# A minibinder against a Planctomycetia glutaredoxin family protein

The starting design was a 67-residue minibinder that sat with its first strand alongside a strand of the target, a glutaredoxin family protein from Planctomycetia.

Target sequence: MRGEGLRMSWNWLTFWRPQKKLTEWQVVMYTRHGCHLCEQAWQQLEQAQQCYHFALHQVDIDSEARLAREYGACVPVVVINGRVRFRGLLNPVLLKRLLEGASAQRP

Starting binder sequence: QKNWYVQFEDDDLIVFMMEMSDGTPVYAFYDKKTGKFKVALDKYKPDYVIDKYREEAAKIIEEYLAQ

This is the structural model for those sequences.
């Protein structure tokens, strides 16, 4: 039985269609145990990573008092190349804007 | 700032967000190149409600930029 899997719509691949790989980019998500928005953001980041190939890391903010103090009210916090880009809900349209701006806009 | 937070930021755009008491999200989109912003809601509200949030957004944007 030849799979419907090969025919399946690749909506996340269609949405995430990079012109360039971002292999030198560093993406860090600050997270906390039991955070539903963090779980949703992570799924989006993993899907984007499959298409843009950036480095992706999680940091548990409860591992250090400084991180819990800084980010505890606003997880998930997504830091890209050392700059905070998202707090709270990760909007995939805005993520694509940022990733495509780097991969598409200038040679 | 109270209920407003920076949801997103890149070189050209800052998106601020808050939730109204009924759960309605309110966005302020600040364009860094022009220095102008717009407030958006996903439900109809009377003009005085929109004006209130526009005034709040102006203050939070000014405070954020002054950091």
């Amino acid at each position: 039985m030849r799979g419907e899997g090969l025919r399946m719509s690749w909506n996340w691949l269609t949405f995430w269609r990079p012109q360039k790989k971002l292999t030198e980019w560093q993406v860090v998500m600050y997270t906390r145990h039991g955070c539903h928005l963090c779980e949703q953001a992570w799924q989006q980041l993993e899907q984007a990573q499959q298409c843009y190939h950036f480095a992706l890391h999680q940091v548990d903010i409860d591992s250090e008092a400084r991180l819990a103090r800084e980010y505890g009210a606003c997880v998930p916090v997504v830091v890209i190349n050392g700059r905070v880009r998202f707090r709270g809900l990760l909007n995939p349209v805005l993520l694509k804007r940022l990733l495509e701006g780097a991969s598409a806009q200038r040679p | 700032q109270k209920n407003w937070y920076v949801q997103f930021e890149d070189d050209d755009l800052i998106v601020f967000m808050m939730e109204m008491s009924d759960g309605t999200p309110v966005y302020a989109f600040y364009d860094k190149k022009t220095g102008k912003f717009k407030v958006a809601l996903d439900k109809y509200k009377p003009d005085y409600v929109i004006d209130k949030y526009r005034e709040e957004a102006a203050k939070i944007i000014e405070e954020y930029l002054a950091q």

All structures and outcomes described here were computed, and none has been confirmed by experiment.

Binder Q7 and E9 paired with target R87 and R85 through backbone hydrogen bonds. Between them, binder F8 rested on a hydrophobic patch formed by target F86 on the strand and L94 and L98 on a helix. Binder D10 and D11 formed salt bridges with target R97 and R83, respectively. Binder Y5 leaned against target R87 and binder L13 against target R97, while binder K32 lay near the like charge of target R83. Every substitution was made in the binder, on the running best of the time.

## The first strand's side chains

The first variant combined D10->E with K43->A. D10 had formed the salt bridge with target R97, and K43, in a loop, had no stable contact with the target. Where both substitutions were made, predicted affinity fell, and the starting design stayed. The variant could not be placed reliably on the target. Glutamate keeps the charge but carries it one carbon farther out, which may have spoiled the salt bridge, though this pair alone could not separate the two changes.

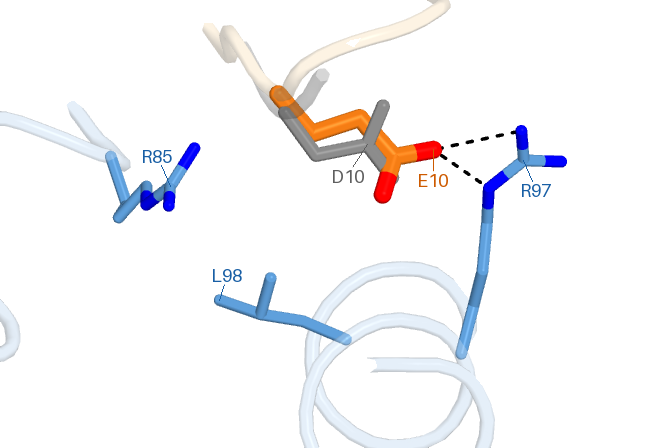
D10->E near target R85, R97 and L98, with the old side chain in gray, the new one in orange and target residues in blue. Here and below, any dashes link polar atoms that lie close in one sampled model; some don't hold up in repeat predictions, and the text doesn't count them.

F8->M replaced the ring that rested on target F86, L94 and L98. When the binder carried it, affinity for the target was predicted to drop, and it was set aside. No dependable binding arrangement emerged. Methionine is hydrophobic but flexible, and probably could not stand in for a flat, rigid ring on this patch.

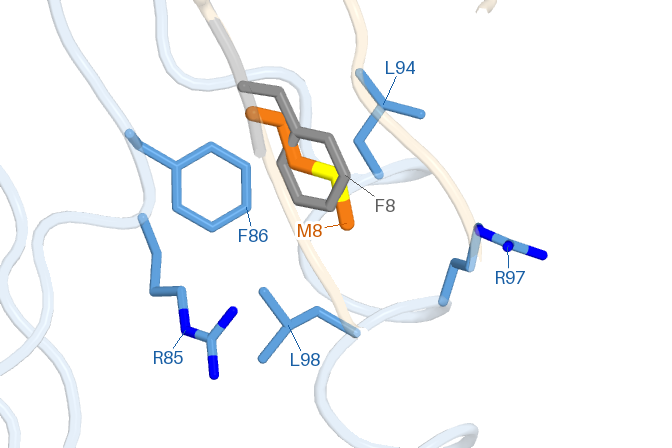
F8->M with target R85, F86, L94, R97 and L98.

F8->Y added a hydroxyl to the same ring on target F86, L94 and L98. Computed affinity increased, and this variant became the running best. Y8 touched the same hydrophobic residues, so the ring's fit was apparently preserved. No hydrogen bond appeared for the hydroxyl, and the contacts did not explain the gain.

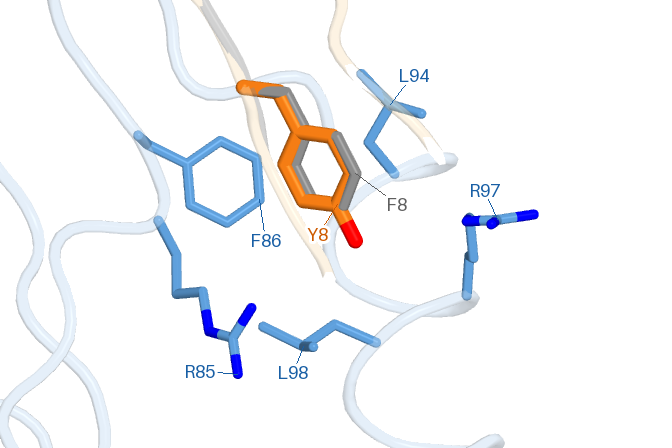
F8->Y with target R85, F86, L94, R97 and L98.

D10->E was then made alone, lengthening the acid that paired with target R97. With this substitution, predicted affinity fell steeply, and D10 was kept. The complex again had no well-defined arrangement. Since the charge was unchanged, the salt bridge probably depended on aspartate's shorter reach, which could also account for the earlier pair.

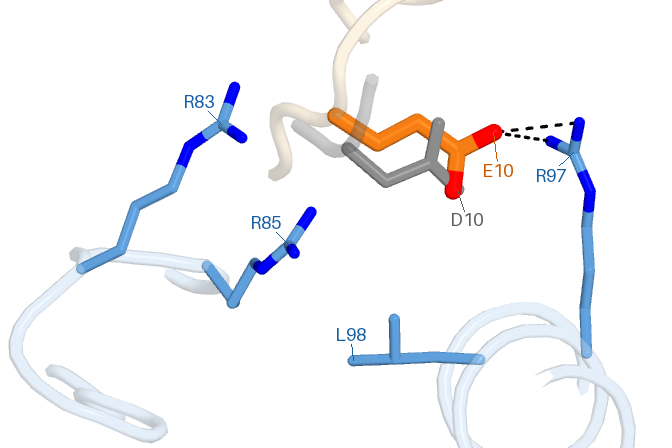
D10->E with target R83, R85, R97 and L98.

## The strand pairing, the loops and the helix

E9->T and D11->G came together. E9 had hydrogen-bonded through its backbone to target R85, and D11 had formed the salt bridge with target R83. A binder carrying both was expected to lose much of its affinity, and neither was kept. Its position on the target was uncertain. Two negative charges had been removed beside an arginine-rich strand, and glycine may have loosened the loop, but the loss could not be assigned to either substitution.

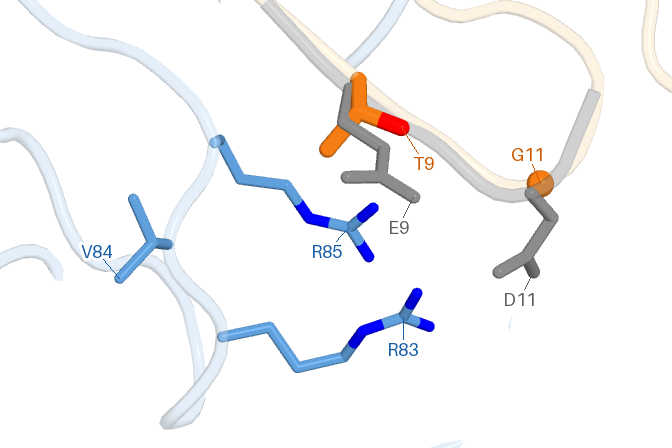
E9->T and D11->G, overlaid on the earlier design's pose, with target R83, V84 and R85.

I60->V shortened a helix residue that had no lasting contact with the target. Computed affinity roughly matched that of the running best, which stayed unchanged. V60 made no steady contact either, so a methyl group this far from the interface seemed to matter little.

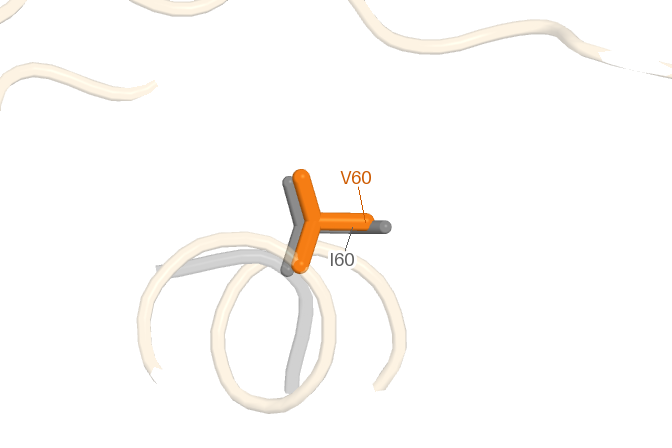
I60->V, with no target residue close enough to be drawn.

Q7->L and E9->K changed the residues whose backbones paired with target R87 and R85. Where the two were combined, predicted affinity dropped sharply, and the variant was discarded. It had no trustworthy placement. Backbone bonds do not in principle require a particular side chain, but lysine brought positive charge toward the target's arginines, and leucine removed a polar amide. Either or both could have been responsible.

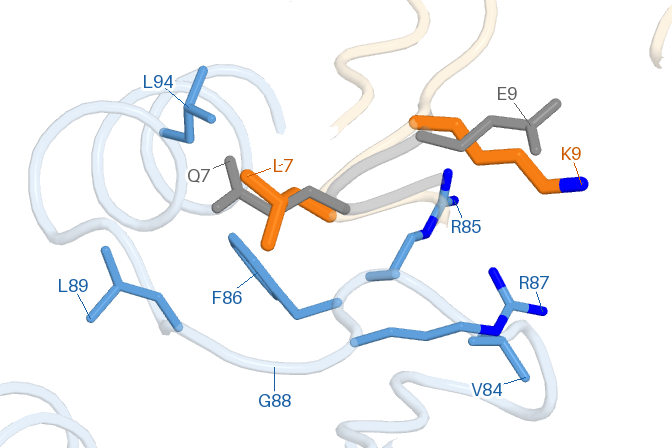
Q7->L and E9->K, overlaid on the earlier design's pose, with target V84, R85, F86, R87, G88, L89 and L94.

I50->V trimmed another helix residue without a stable target contact. When the binder carried it, modelled affinity held about steady, and the running best was retained. V50 also stayed clear of the target, consistent with a conservative change outside the interface.

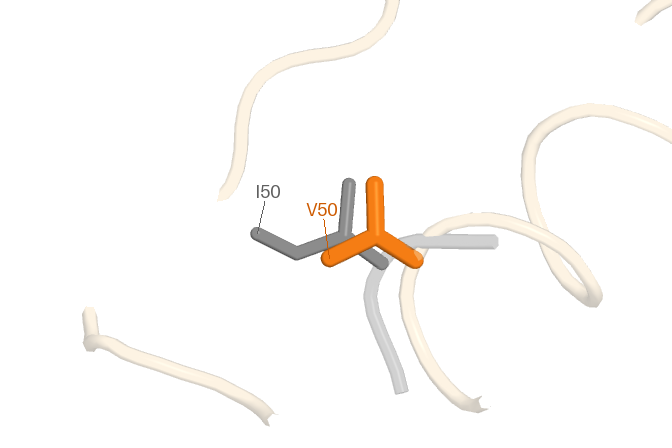
I50->V, with no target residue near enough to be shown.

K43->V removed a positive charge from a loop position that made no consistent contact with the target. Predicted affinity was about level with the running best, and the substitution was not carried forward. V43 gained no steady contact. The lysine appeared dispensable, which pointed further toward D10->E as the cause of the first variant's loss.

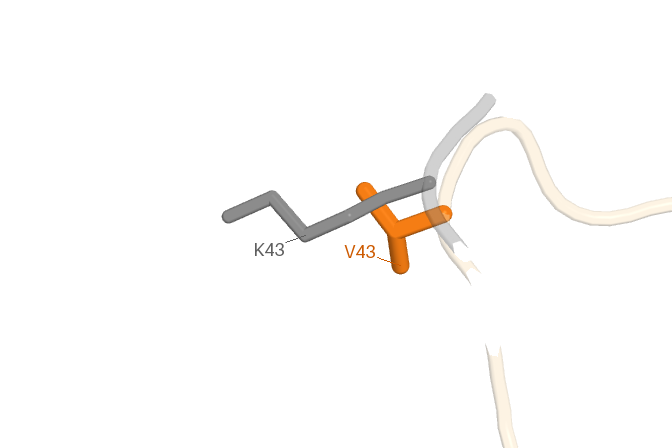
K43->V, with no target residue within drawing range.

E9->K was next paired with D11->E, altering the residue bonded to target R85 and the acid bridged to target R83. With these substitutions, computed affinity fell far, and both were dropped. The binding arrangement was unresolved. Lysine could have been repelled by the arginines, and the longer acid could have missed its partner. Both variants containing E9->K had done badly, but each had a second change that prevented a firm attribution.

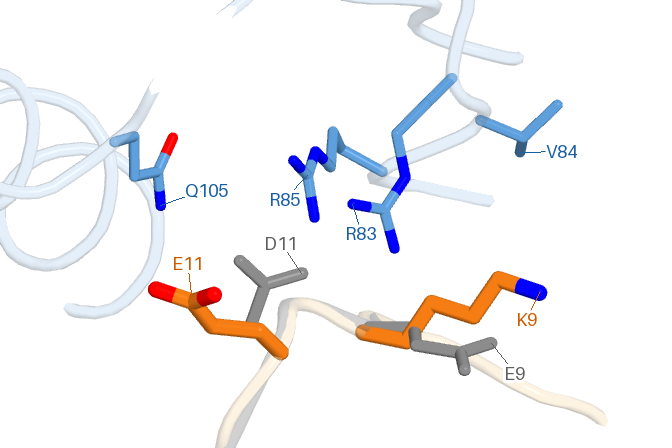
E9->K and D11->E, overlaid on the earlier design's pose, with target R83, V84, R85 and Q105.

## The hydrophobic patch and the acidic loop

Y8->A removed the ring lying on target F86, L94 and L98. A binder with this substitution was predicted to bind far more weakly, and Y8 stayed. The variant could not be positioned with any certainty. A lone methyl group would leave most of the patch uncovered, suggesting that the ring was a central anchor.

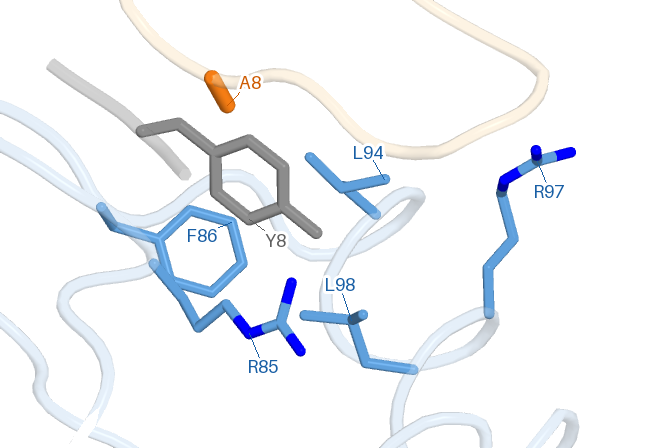
Y8->A with target R85, F86, L94, R97 and L98.

D11->Q put a longer, neutral amide in place of the acid paired with target R83. Computed affinity decreased greatly relative to the running best, so D11 was retained. The salt bridge was gone, and Q11 only grazed target R85. Binder K32 no longer sat near target R83, but relief of that repulsion evidently did not compensate. Together with the paired glycine and glutamate variants, this suggested a preference for a short acid here.

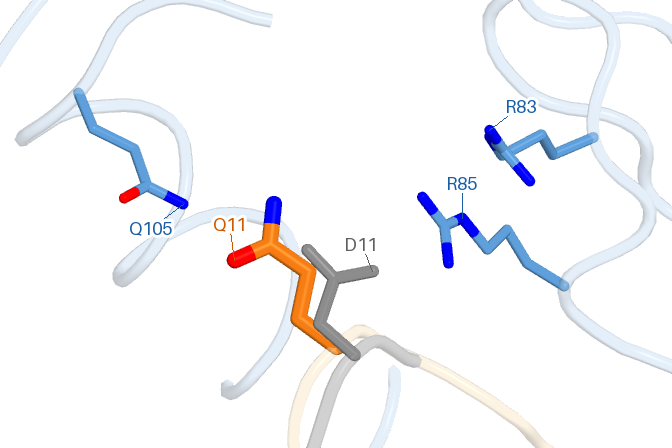
D11->Q with target R83, R85 and Q105.

Q7->Y introduced a large ring at the residue whose backbone paired with target R87. Where it was made, predicted affinity fell heavily, and it was not adopted. No reliable complex was obtained. Tyrosine may have been too bulky for the space beside the target's G88 and L89 loop, disturbing the strand pairing.

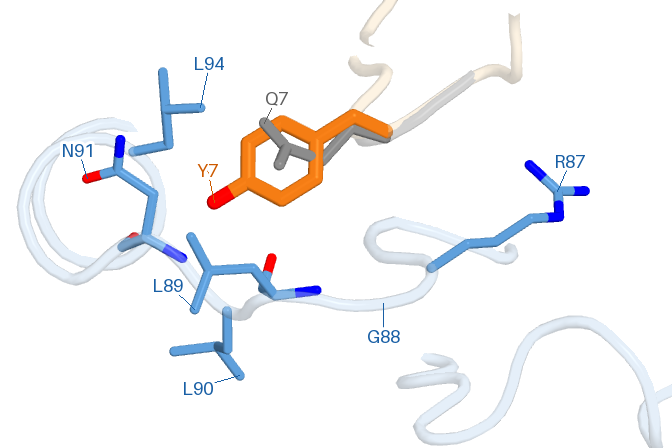
Q7->Y, overlaid on the earlier design's pose, with target R87, G88, L89, L90, N91 and L94.

D12->N neutralized a loop residue in marginal contact with target R97. When the binder carried it, affinity was predicted to decline, and D12 was kept. N12 brushed the same arginine. With shape and contact so similar, the likely loss was electrostatic attraction, which can act without a direct salt bridge.

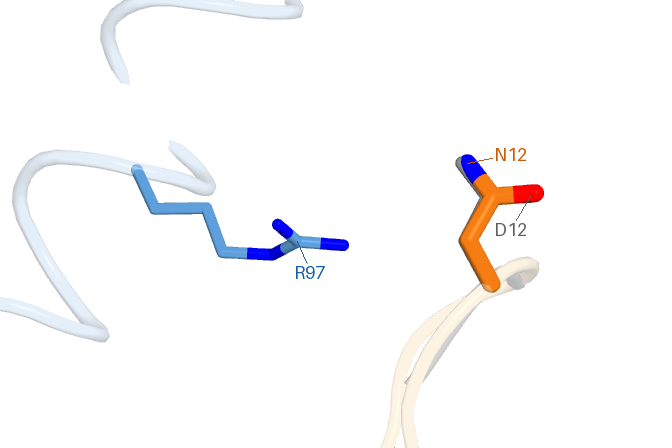
D12->N with target R97.

## The first two strands and their target neighbours

V6->A was combined with I50->V. V6 had only skimmed target R87, and I50 had no stable target contact. Computed affinity increased, and the variant became the running best with both substitutions. A6 made a backbone hydrogen bond to target R87, while V50 stayed away from the interface. Because I50->V alone had made little difference, the gain probably came from V6->A, whose smaller side chain may have let the arginine approach the backbone.

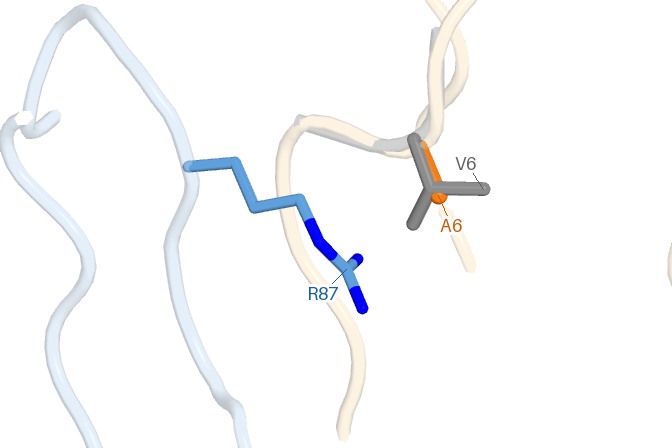
V6->A with target R87.

V15->T placed a hydroxyl on a second-strand residue that lightly touched target L94. With this substitution, predicted affinity went down, and V15 was retained. T15 kept the same faint contact. Threonine is close to valine in shape, so its polarity was the probable cost, either beside the leucine or within the binder's own fold.

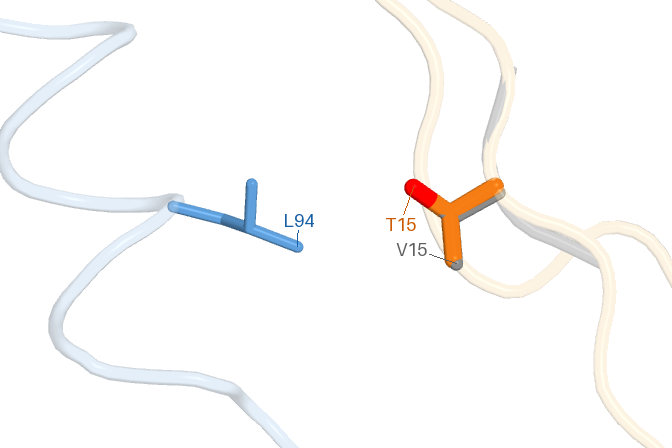
V15->T with target L94.

Y8->W enlarged the ring on target F86, L94 and L98. A binder carrying it was expected to have far lower affinity, and tyrosine stayed. The variant found no convincing position on the target. Tryptophan's fused rings were probably too broad, so the patch seemed to favor a single six-membered ring over both smaller and larger groups.

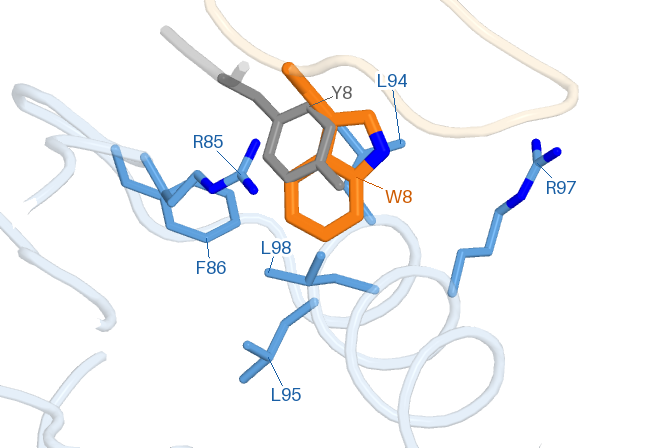
Y8->W with target R85, F86, L94, L95, R97 and L98.

Q7->N shortened the amide side chain of the residue paired with the backbone of target R87. Computed affinity rose, making this variant the running best. N7 kept the strand pairing and added side-chain hydrogen bonds to the backbone of target R87 and L89. Binder V15 now sat firmly against target L94, and binder M17 against target L89. The shorter amide probably suited the target's loop and let the second strand settle closer, something neither leucine nor tyrosine was shaped to do.

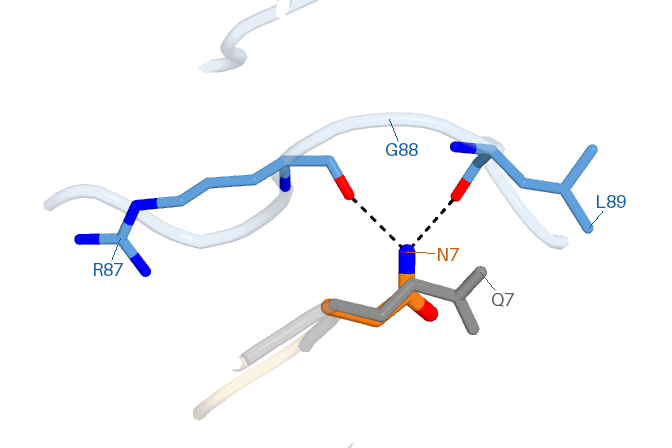
Q7->N with target R87, G88 and L89.

Y8->R and D11->N replaced the ring on target F86, L94 and L98 and the acid bridged to target R83. Where both were made, predicted affinity dropped a long way, and neither was kept. The complex was poorly defined. Arginine put a charge over a hydrophobic patch, and asparagine removed the charge needed for the salt bridge. Earlier single substitutions made both plausible causes, but their shares were unknown.

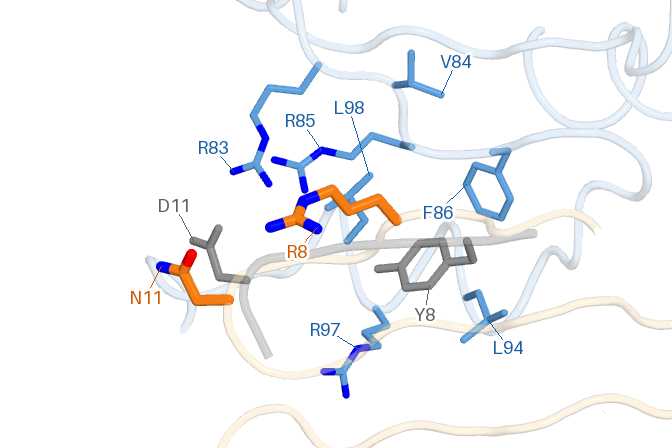
Y8->R and D11->N, overlaid on the earlier design's pose, with target R83, V84, R85, F86, L94, R97 and L98.

## The whole interface

The best design overall carried V6->A, Q7->N, F8->Y and I50->V. Its predicted affinity was far above that of the starting design, and its interface was modelled with confidence.

Final binder sequence: QKNWYANYEDDDLIVFMMEMSDGTPVYAFYDKKTGKFKVALDKYKPDYVVDKYREEAAKIIEEYLAQ

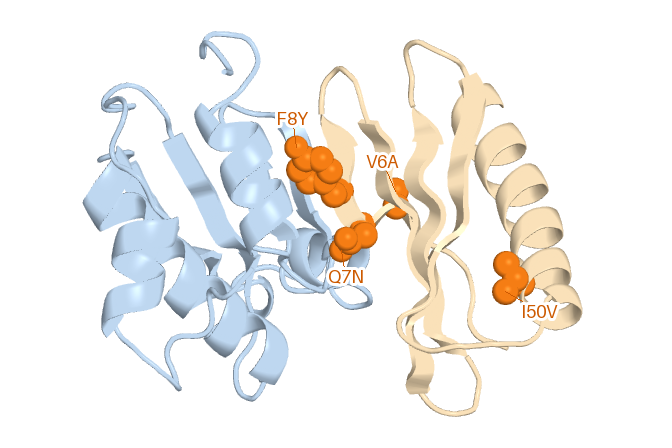
The final complex, with the target in pale blue, the binder in pale orange and the side chains that differ from the start as orange spheres.

The predictions favored a binder strand paired with target R85 and R87, presenting a single aromatic ring to target F86, L94 and L98. Tyrosine did best at binder position 8, ahead of phenylalanine, while methionine, alanine and tryptophan were disfavored. Position 7 favored asparagine, whose short amide reached the target's backbone, and a small alanine appeared to suit position 6. On the second strand, binder V15 and M17 extended the hydrophobic contact to target L94 and L89.

Around this core, the predictions favored negative charge facing the target's arginines: aspartate at binder positions 10 and 11 for target R97 and R83, and another at position 12. E9 was best left in place, although it was only ever changed alongside another residue. The changes tried alone at binder positions 43, 50 and 60 mattered little. The changes to avoid, as predicted, were a bulky ring at position 7, a polar group at position 15, a longer acid at position 10, and loss of the charge at position 11 or 12.